# Recognizing a phage metallopeptidase with a helical minibinder

A binder that covers a mixed surface must shield nonpolar groups from water while leaving polar groups either solvated or paired. This site, on a metallopeptidase from unclassified Caudoviricetes, poses that problem: its helices and loops display aromatic and aliphatic side chains alongside histidines and carboxylates.

Target, possibly one domain of the protein: MLELKTTIQVKIHNNTYNVHLVDEHSKYLIMDDGETHCGITNFVTKNIYIRNDLNDDSLKYTLYHEITHAYIESYGLLQVDWDDEIVADFVANYMIDIFKTIDEITSKLRKVVVNYETNKKKNNKHNF

Starting binder, 91 residues: MEVFSSRLRGLDEEEARLIVEAVQGLRQRDEEAIKRFAKLFLRRARRKRRRRGRRMSKRELQDLVIFYIAAGGIFHPASLEEFLRVLEESS

Predicted structure:
């Protein structure tokens, strides 16, 4: 298991969230109900925790799940009585921004992996 | 995850069309089209429930929103034909 830095900051409206990839046994993945989850969003601390062992599709869907919750909270919609109009308005107003935020997170994850692999090659070069 | 895979298996052709049309609306910056397609998707999803069309909870609406946005973003479908092919391969 690689020891990569796995925290990525994103800005959602006026909130800065930290997105952390954490071990599957992390206490941060356990909700008040005692169940372990693939991802958790904490609105108070502005931290999002995602399992680090998800395949790409599962990672993306979990990110959509947690990031969308962060958007709902950040734009003051958590306490609103949701109906069809609010769903339609939410999609129209924020769908593009959510796409961009997910792209930013996944792009940063790919950059971290590439930099780690490059540093390994430099260290191995000393042995020649 | 399992919820997303289950939702994908439950899509019918009209729902898939509405997701594609929402993505087309985003490309064209047509906010009113996006709203219309989201409402149509929601109404269709209601009718597919086994019980009568009772009011959906906040959680159920949020789950539908998450699915709608994720399907558009993960697959980014250019056409209905392309999306239906992807859905067949996923099921």
């Amino acid at each position: 298991m690689l020891e990569l830095k796995t925290t990525i900051q994103v800005k959602i409206h006026n909130n800065t969230y930290n997105v952390h990839l954490v071990d599957e046994h992390s206490k941060y993945l356990i909700m008040d109900d005692g169940e372990t989850h693939c991802g958790i969003t904490n609105f108070v601390t502005k931290n999002i925790y995602i399992r680090n062992d998800l395949n790409d599709d599962s990672l993306k869907y979990t990110l959509y799940h947690e990031i969308t919750h962060a958007y709902i909270e950040s734009y003051g919609l958590l306490q609103v009585d949701w109906d069809d109009e609010i769903v339609a308005d939410f999609v129209a107003n924020y769908m593009i921004d959510i796409f961009k935020t997910i792209d930013e997170i996944t792009s940063k994850l790919r950059k971290v992996v590439v930099n780690y692999e490059t540093n390994k090659k430099k260290n191995n070069k000393h042995n020649f | 995850m399992e919820v997303f895979s289950s939702r994908l298996r439950g899509l019918d052709e009209e729902e898939a069309r509405l997701i594609v049309e929402a993505v087309q609306g985003l490309r064209q910056r047509d906010e009113e089209a996006i709203k219309r397609f989201a409402k149509l998707f929601l109404r269709r999803a209601r009718r597919k429930r086994r019980r009568r069309g009772r009011r959906m909870s906040k959680r159920e609406l949020q789950d539908l929103v998450i699915f709608y946005i994720a399907a558009g973003g993960i697959f980014h479908p250019a056409s209905l034909e392309e999306f239906l092919r992807v859905l067949e391969e996923s099921s």

All structures and outcomes here are computed predictions, untested by experiment. Each mutant is made from the best design so far, the baseline, and compared with it. A replacement is carried forward only where stated.

## Ser91Met

Ser91, the binder's last residue, has no steady contact with the target. The Ser91Met form is predicted to grip much less tightly. Methionine finds no steady partner either, so the contacts leave the loss unexplained.

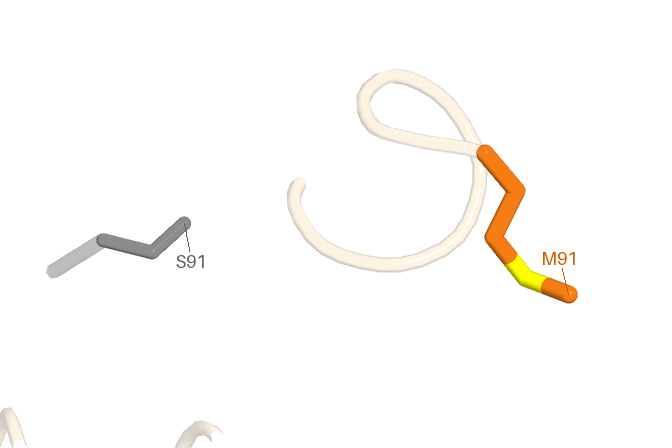
Ser91Met, with the old binder laid onto the new pose, the old side chain gray and the new one orange; target residues, blue in other close-ups, are too distant to draw. Each close-up shows one of several predicted models, with close polar atoms joined by dashes; the text follows the consensus of the predictions, so the two can differ.

## Ile66Asn

Ile66, in binder helix 4, rests against target Tyr61, His65, Thr68 and His69. The computed verdict on Ile66Asn is a severely impaired binder. No reliable pose emerges, perhaps because an amide is costly to bury where a hydrocarbon fits.

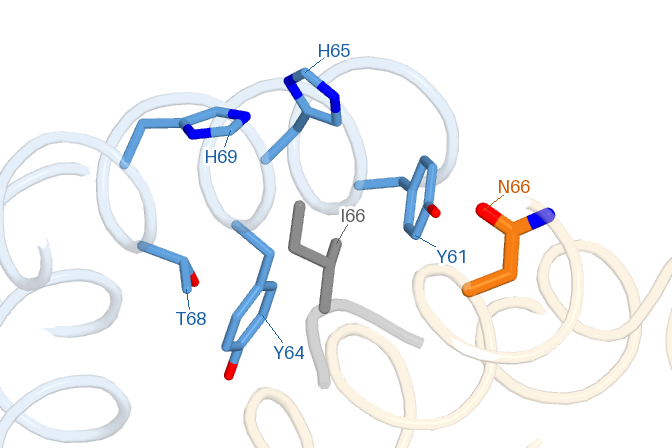
Ile66Asn laid onto the baseline pose, with target Tyr61, Tyr64, His65, Thr68 and His69.

## Phe4His

Phe4, in binder helix 1, leans on target Tyr61. Built from the baseline, Phe4His is predicted to be the weaker binder. Histidine only grazes the tyrosine, suggesting that its smaller, more polar ring covers it poorly. A new salt bridge from binder Arg43 to target Asp84 does not compensate.

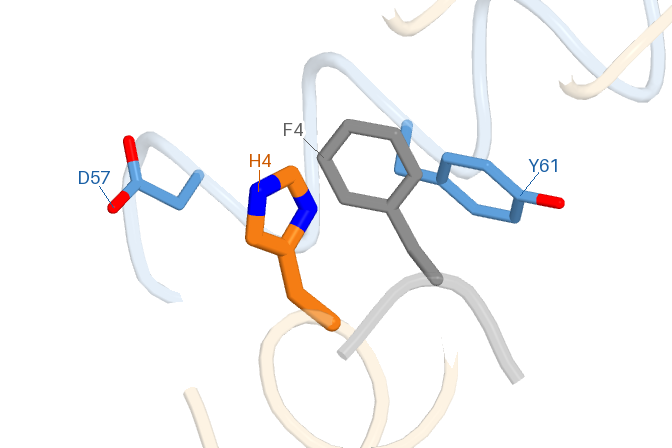
Phe4His beside target Asp57 and Tyr61.

## Arg46Gly

Arg46, in binder helix 3, forms a salt bridge with target Asp84. Against the baseline, Arg46Gly is expected to bind far more weakly. Glycine makes no lasting contact. The lost charge pair probably matters, and a more flexible backbone may also loosen the helix.

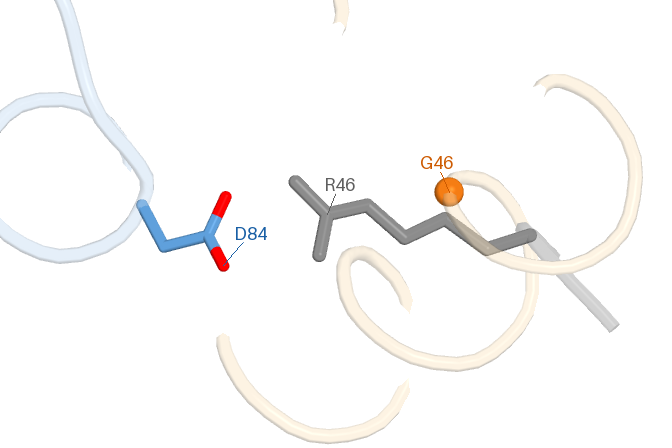
Arg46Gly with target Asp84.

## Ile74Glu

Ile74, in binder helix 4, lies against target Lys60, Tyr61 and Tyr64. For Ile74Glu, predicted binding is much lower. The complex has no dependable pose. Although glutamate could in principle pair with the lysine, dehydrating a carboxylate against two aromatic rings probably costs more.

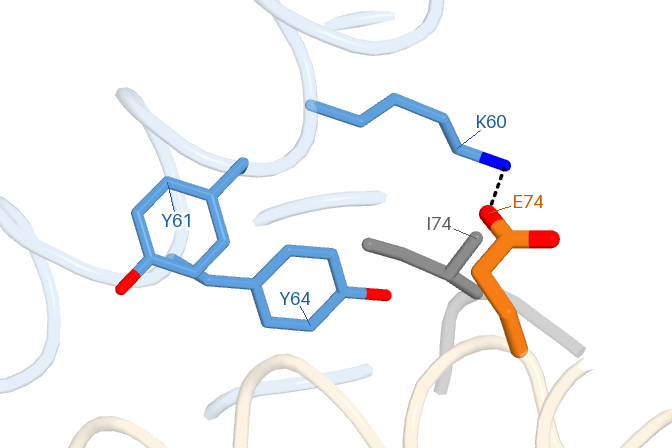
Ile74Glu with target Lys60, Tyr61 and Tyr64.

## Leu61Phe

Leu61, in binder helix 4, touches target Trp82 and Val87. The Leu61Phe form has a far looser modelled grip. The ring keeps Trp82 but trades Val87 for target Asp83, suggesting that it cannot settle into leucine's nonpolar space.

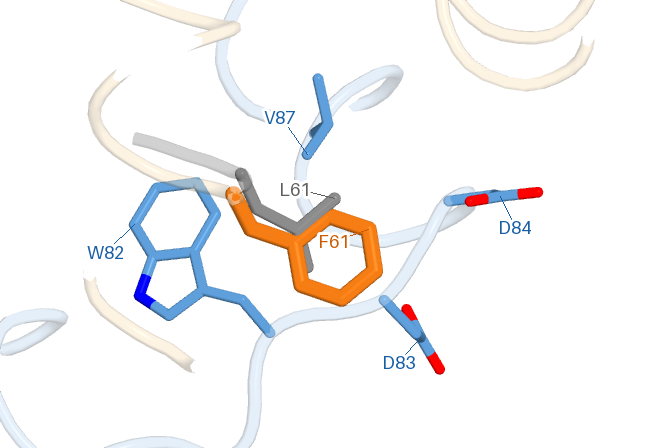
Leu61Phe with target Trp82, Asp83, Asp84 and Val87.

## Lys39Leu

Lys39, in binder helix 3, forms an ion pair with target Glu85 and touches Ala88. The predicted verdict on Lys39Leu is a greatly impaired binder. Leucine meets target Asp84 and Ala88 but has no charge to offer this acidic stretch, a likely source of the loss.

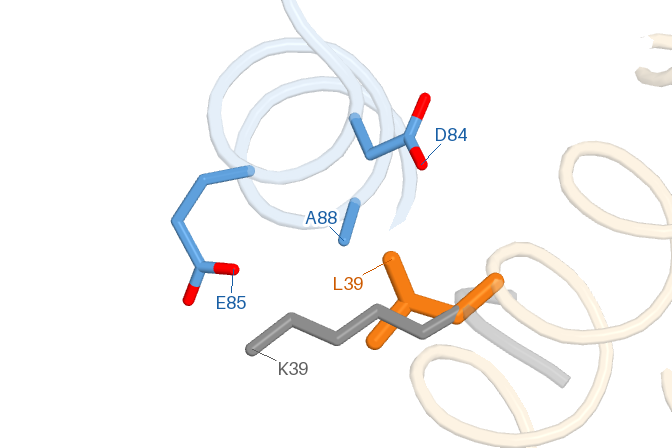
Lys39Leu with target Asp84, Glu85 and Ala88.

## Leu26Tyr

Leu26, in binder helix 2, nestles against target Met95, Ile96 and Phe99. Made from the baseline, Leu26Tyr is computed to be the weaker partner. Tyrosine retains Ile96 and Phe99 but loses Met95; a flat ring may follow this nonpolar surface less closely than a branched chain.

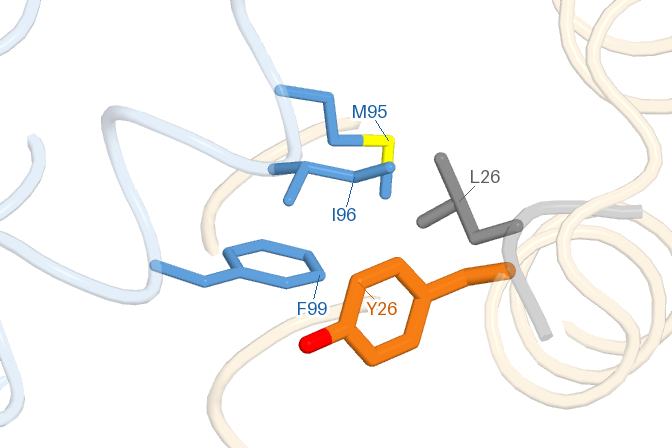
Leu26Tyr with target Met95, Ile96 and Phe99.

## Ile34Tyr

Ile34, in binder helix 3, contacts target Val91 and Ala92. Compared with the baseline, Ile34Tyr is predicted to bind much more weakly. Its placement becomes uncertain, plausibly because helices that meet through such short side chains leave no room for tyrosine.

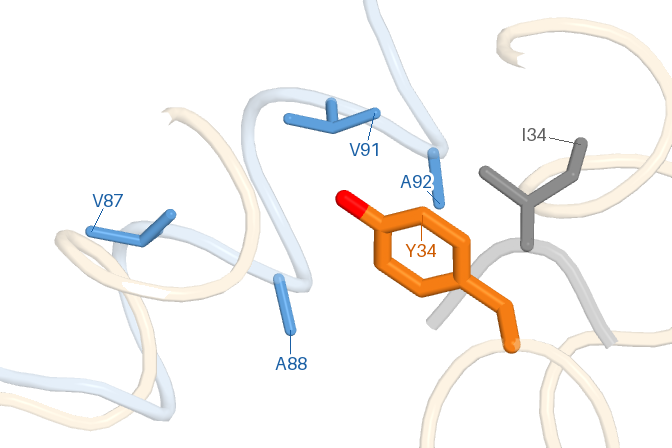
Ile34Tyr laid onto the baseline pose, with target Val87, Ala88, Val91 and Ala92.

## Phe4Met

This mutant exchanges the binder ring beside target Tyr61 for a flexible thioether. For Phe4Met, computed binding is lower. Methionine still reaches Tyr61 and adds target Asp57, so the quality of aromatic packing may matter more than contact alone.

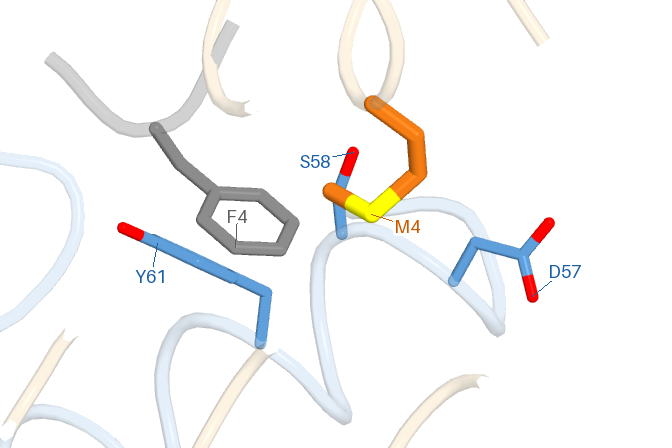
Phe4Met, with the old binder laid onto the new pose, beside target Asp57, Ser58 and Tyr61.

## Leu42Asn

Leu42, in binder helix 3, covers target Asp84 and Val87. The Leu42Asn form is expected to hold the target far less tightly. Asparagine hydrogen-bonds to Asp84 but leaves Val87, and binder Lys35 loses its salt bridge to target Asp89. The new bond apparently cannot repay these losses.

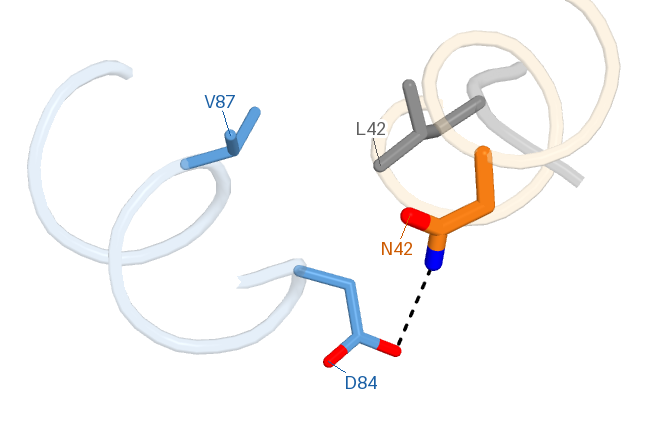
Leu42Asn with target Asp84 and Val87.

## Ile69Tyr

Ile69, in binder helix 4, sits among target Tyr64, Phe90, Met95, Ile98 and Phe99. The modelled verdict on Ile69Tyr is a badly impaired binder. No trustworthy pose results; the pocket probably accommodates neither the longer ring nor its hydroxyl.

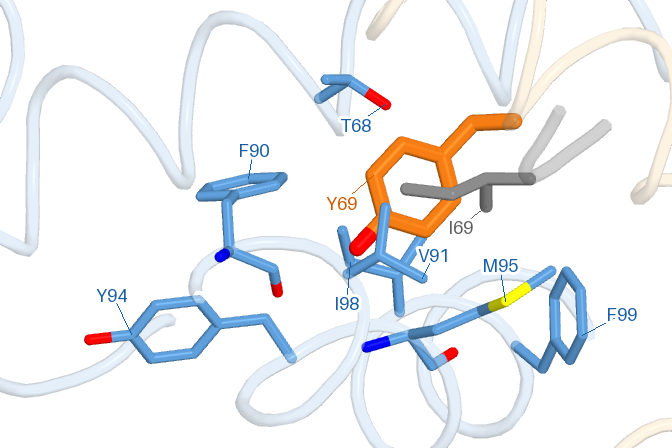
Ile69Tyr amid target residues including Phe90, Met95, Ile98 and Phe99.

## Phe4Ile

Here binder Phe4, the partner of target Tyr61, gives way to a β-branched residue. Derived from the baseline, Phe4Ile is predicted to be much the weaker binder. Isoleucine has no stable target contact. It may lack the reach that histidine and methionine partly preserve.

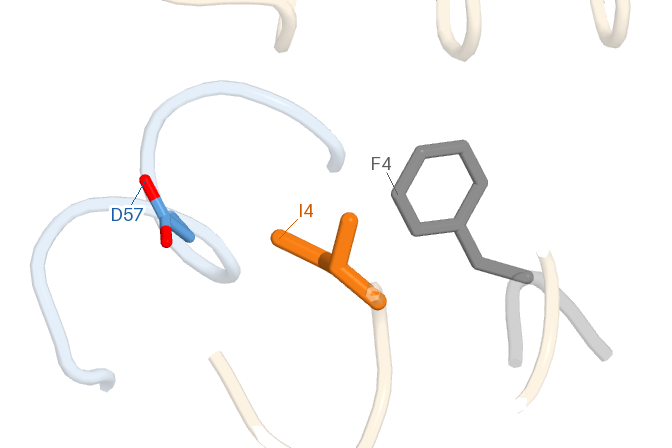
Phe4Ile, with the old binder laid onto the new pose, near target Asp57.

## His76Ala

His76, in the binder loop after helix 4, touches target Phe99. Set against the baseline, His76Ala is predicted to bind more tightly, and it becomes the new baseline. Alanine itself has no steady partner, but binder Arg43 gains a salt bridge to target Asp84, binder Lys39 meets the same aspartate, and binder Ile69 reaches target Val91. Removing the ring may let the helices seat better, although similar gains accompany Phe4His, so these contacts are an incomplete explanation.

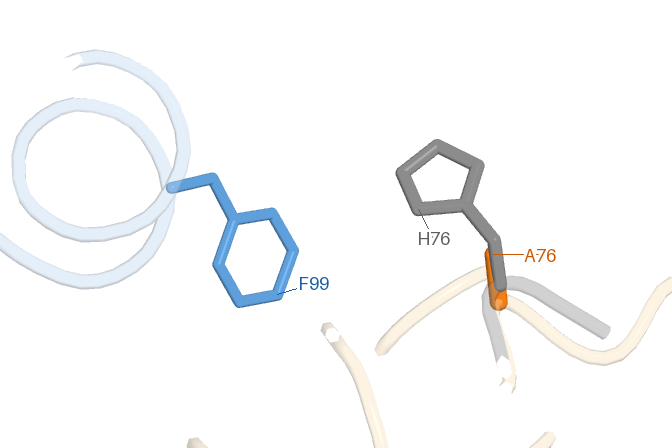
His76Ala with target Phe99.

## Val65Leu

Val65, in binder helix 4, contacts target Val87 and Phe90. For Val65Leu, predicted binding is higher, and the baseline now carries Val65Leu/His76Ala. Leucine lies against target Trp82 instead, while binder Phe37 picks up Val87 and binder Leu26 moves from target Phe99 to Val91. One extra carbon seems to allow a better arrangement of the nonpolar interface.

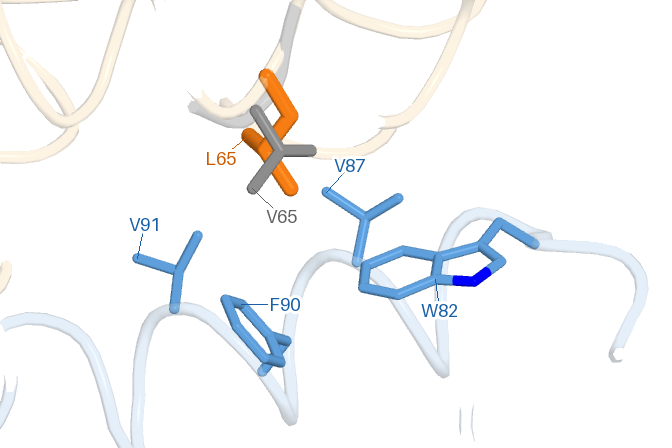
Val65Leu with target Trp82, Val87, Phe90 and Val91.

## Leu65Trp

The binder's new Leu65 rests on target Trp82. The Leu65Trp form is computed to grip far less tightly. It adopts no convincing pose, suggesting that an indole exceeds the available space.

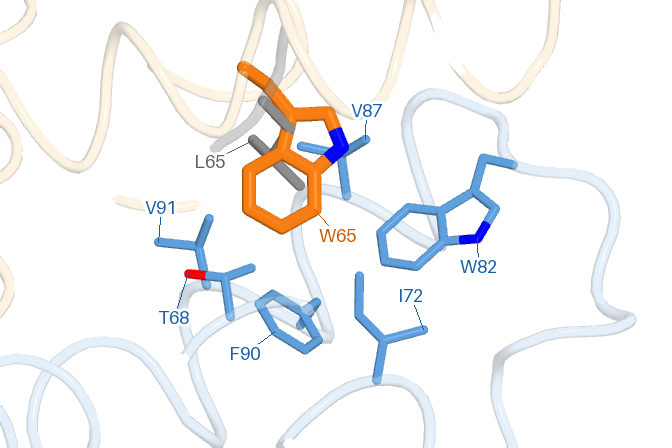
Leu65Trp amid target residues including Ile72, Trp82, Val87 and Phe90.

## Arg59Glu

In the current baseline, Arg59 of binder helix 4 lies against target His69 and hydrogen-bonds to it. The predicted verdict on Arg59Glu is a roughly equivalent binder, and the baseline keeps arginine. Glutamate makes no persistent contact, which suggests that the original interaction adds little net stability.

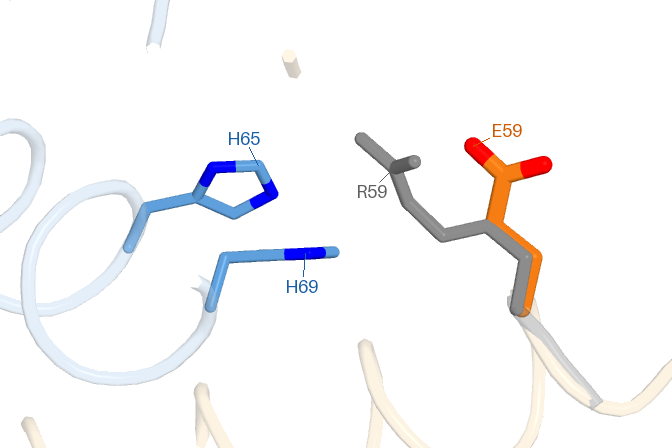
Arg59Glu with target His65 and His69.

## Leu65Met

Binder Leu65, next to target Trp82, is exchanged for an unbranched residue of similar volume. Built from the baseline, Leu65Met is expected to be the weaker binder. Methionine touches target Trp82 and Phe90, while binder Ile69 loses Phe90. Competition for that ring, or the cost of ordering a flexible chain, may be responsible.

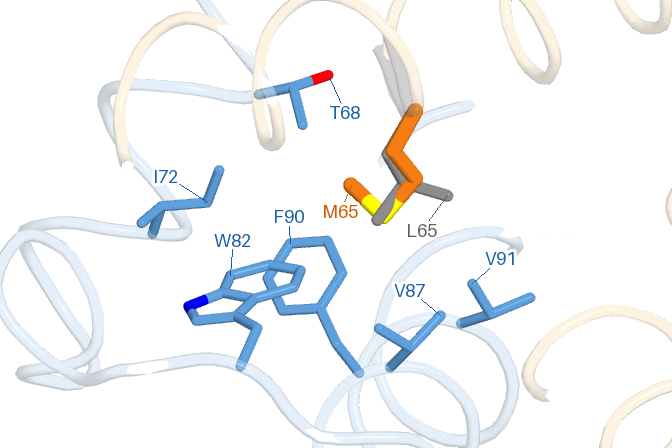
Leu65Met amid target residues including Ile72, Trp82, Val87 and Phe90.

## Gly72Trp

Gly72, in binder helix 4, just brushes target Phe99. Relative to the baseline, Gly72Trp is predicted to bind far more weakly. Tryptophan reaches target Met95 and Phe99, but the pose shifts, parting binder Leu26 from target Val91 and binder Ile34 from target Ala88. The indole probably acts as a wedge.

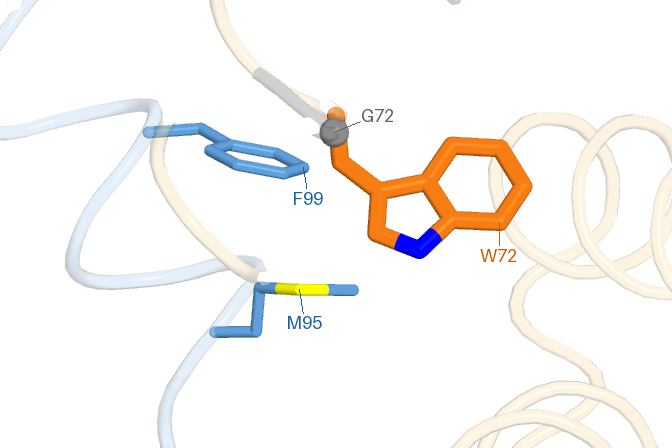
Gly72Trp with target Met95 and Phe99.

## The resulting design

The best design overall is Val65Leu/His76Ala, which has a confidently modelled interface and is predicted to bind far better than the starting binder.

Final binder: MEVFSSRLRGLDEEEARLIVEAVQGLRQRDEEAIKRFAKLFLRRARRKRRRRGRRMSKRELQDLLIFYIAAGGIFAPASLEEFLRVLEESS

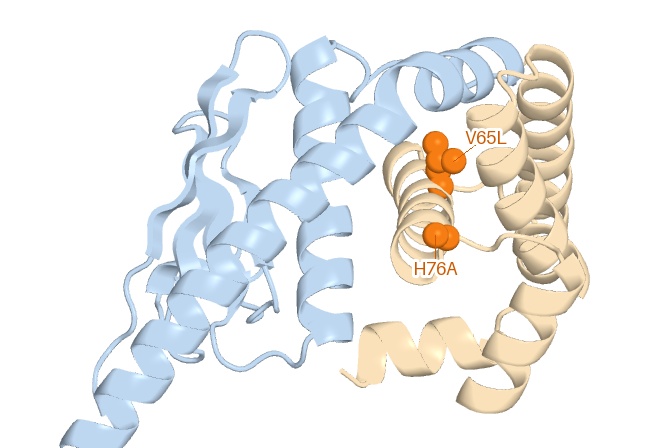
The whole complex, with the target pale blue, the binder pale orange and the Val65Leu/His76Ala side chains as orange spheres.

## What the site asks of a binder

The predictions favor a core of medium-sized, branched aliphatic side chains. On binder helix 4, Ile66, Ile69 and Ile74 cover the surface around target Tyr61, Tyr64, His65 and Phe90. Leucine, facing target Trp82, is the best residue tried at binder position 65, and it is also preferred to phenylalanine at 61. Binder Leu26, Ile34 and Leu42 extend the packing along the target helix bearing Val87, Val91 and Met95.

Around this core, the predictions favor binder Phe4 against target Tyr61, little bulk at binder positions 72 and 76, and positive charge at 39 and 46 near target Asp84 and Glu85. Those charges are tested only in the starting binder, and their salt bridges do not persist in the final model. Binder position 59 tolerates charge reversal.

The changes to avoid are polar groups in the core, large rings in place of fitted aliphatic chains, and bulk that gains a local contact while displacing the surrounding interface.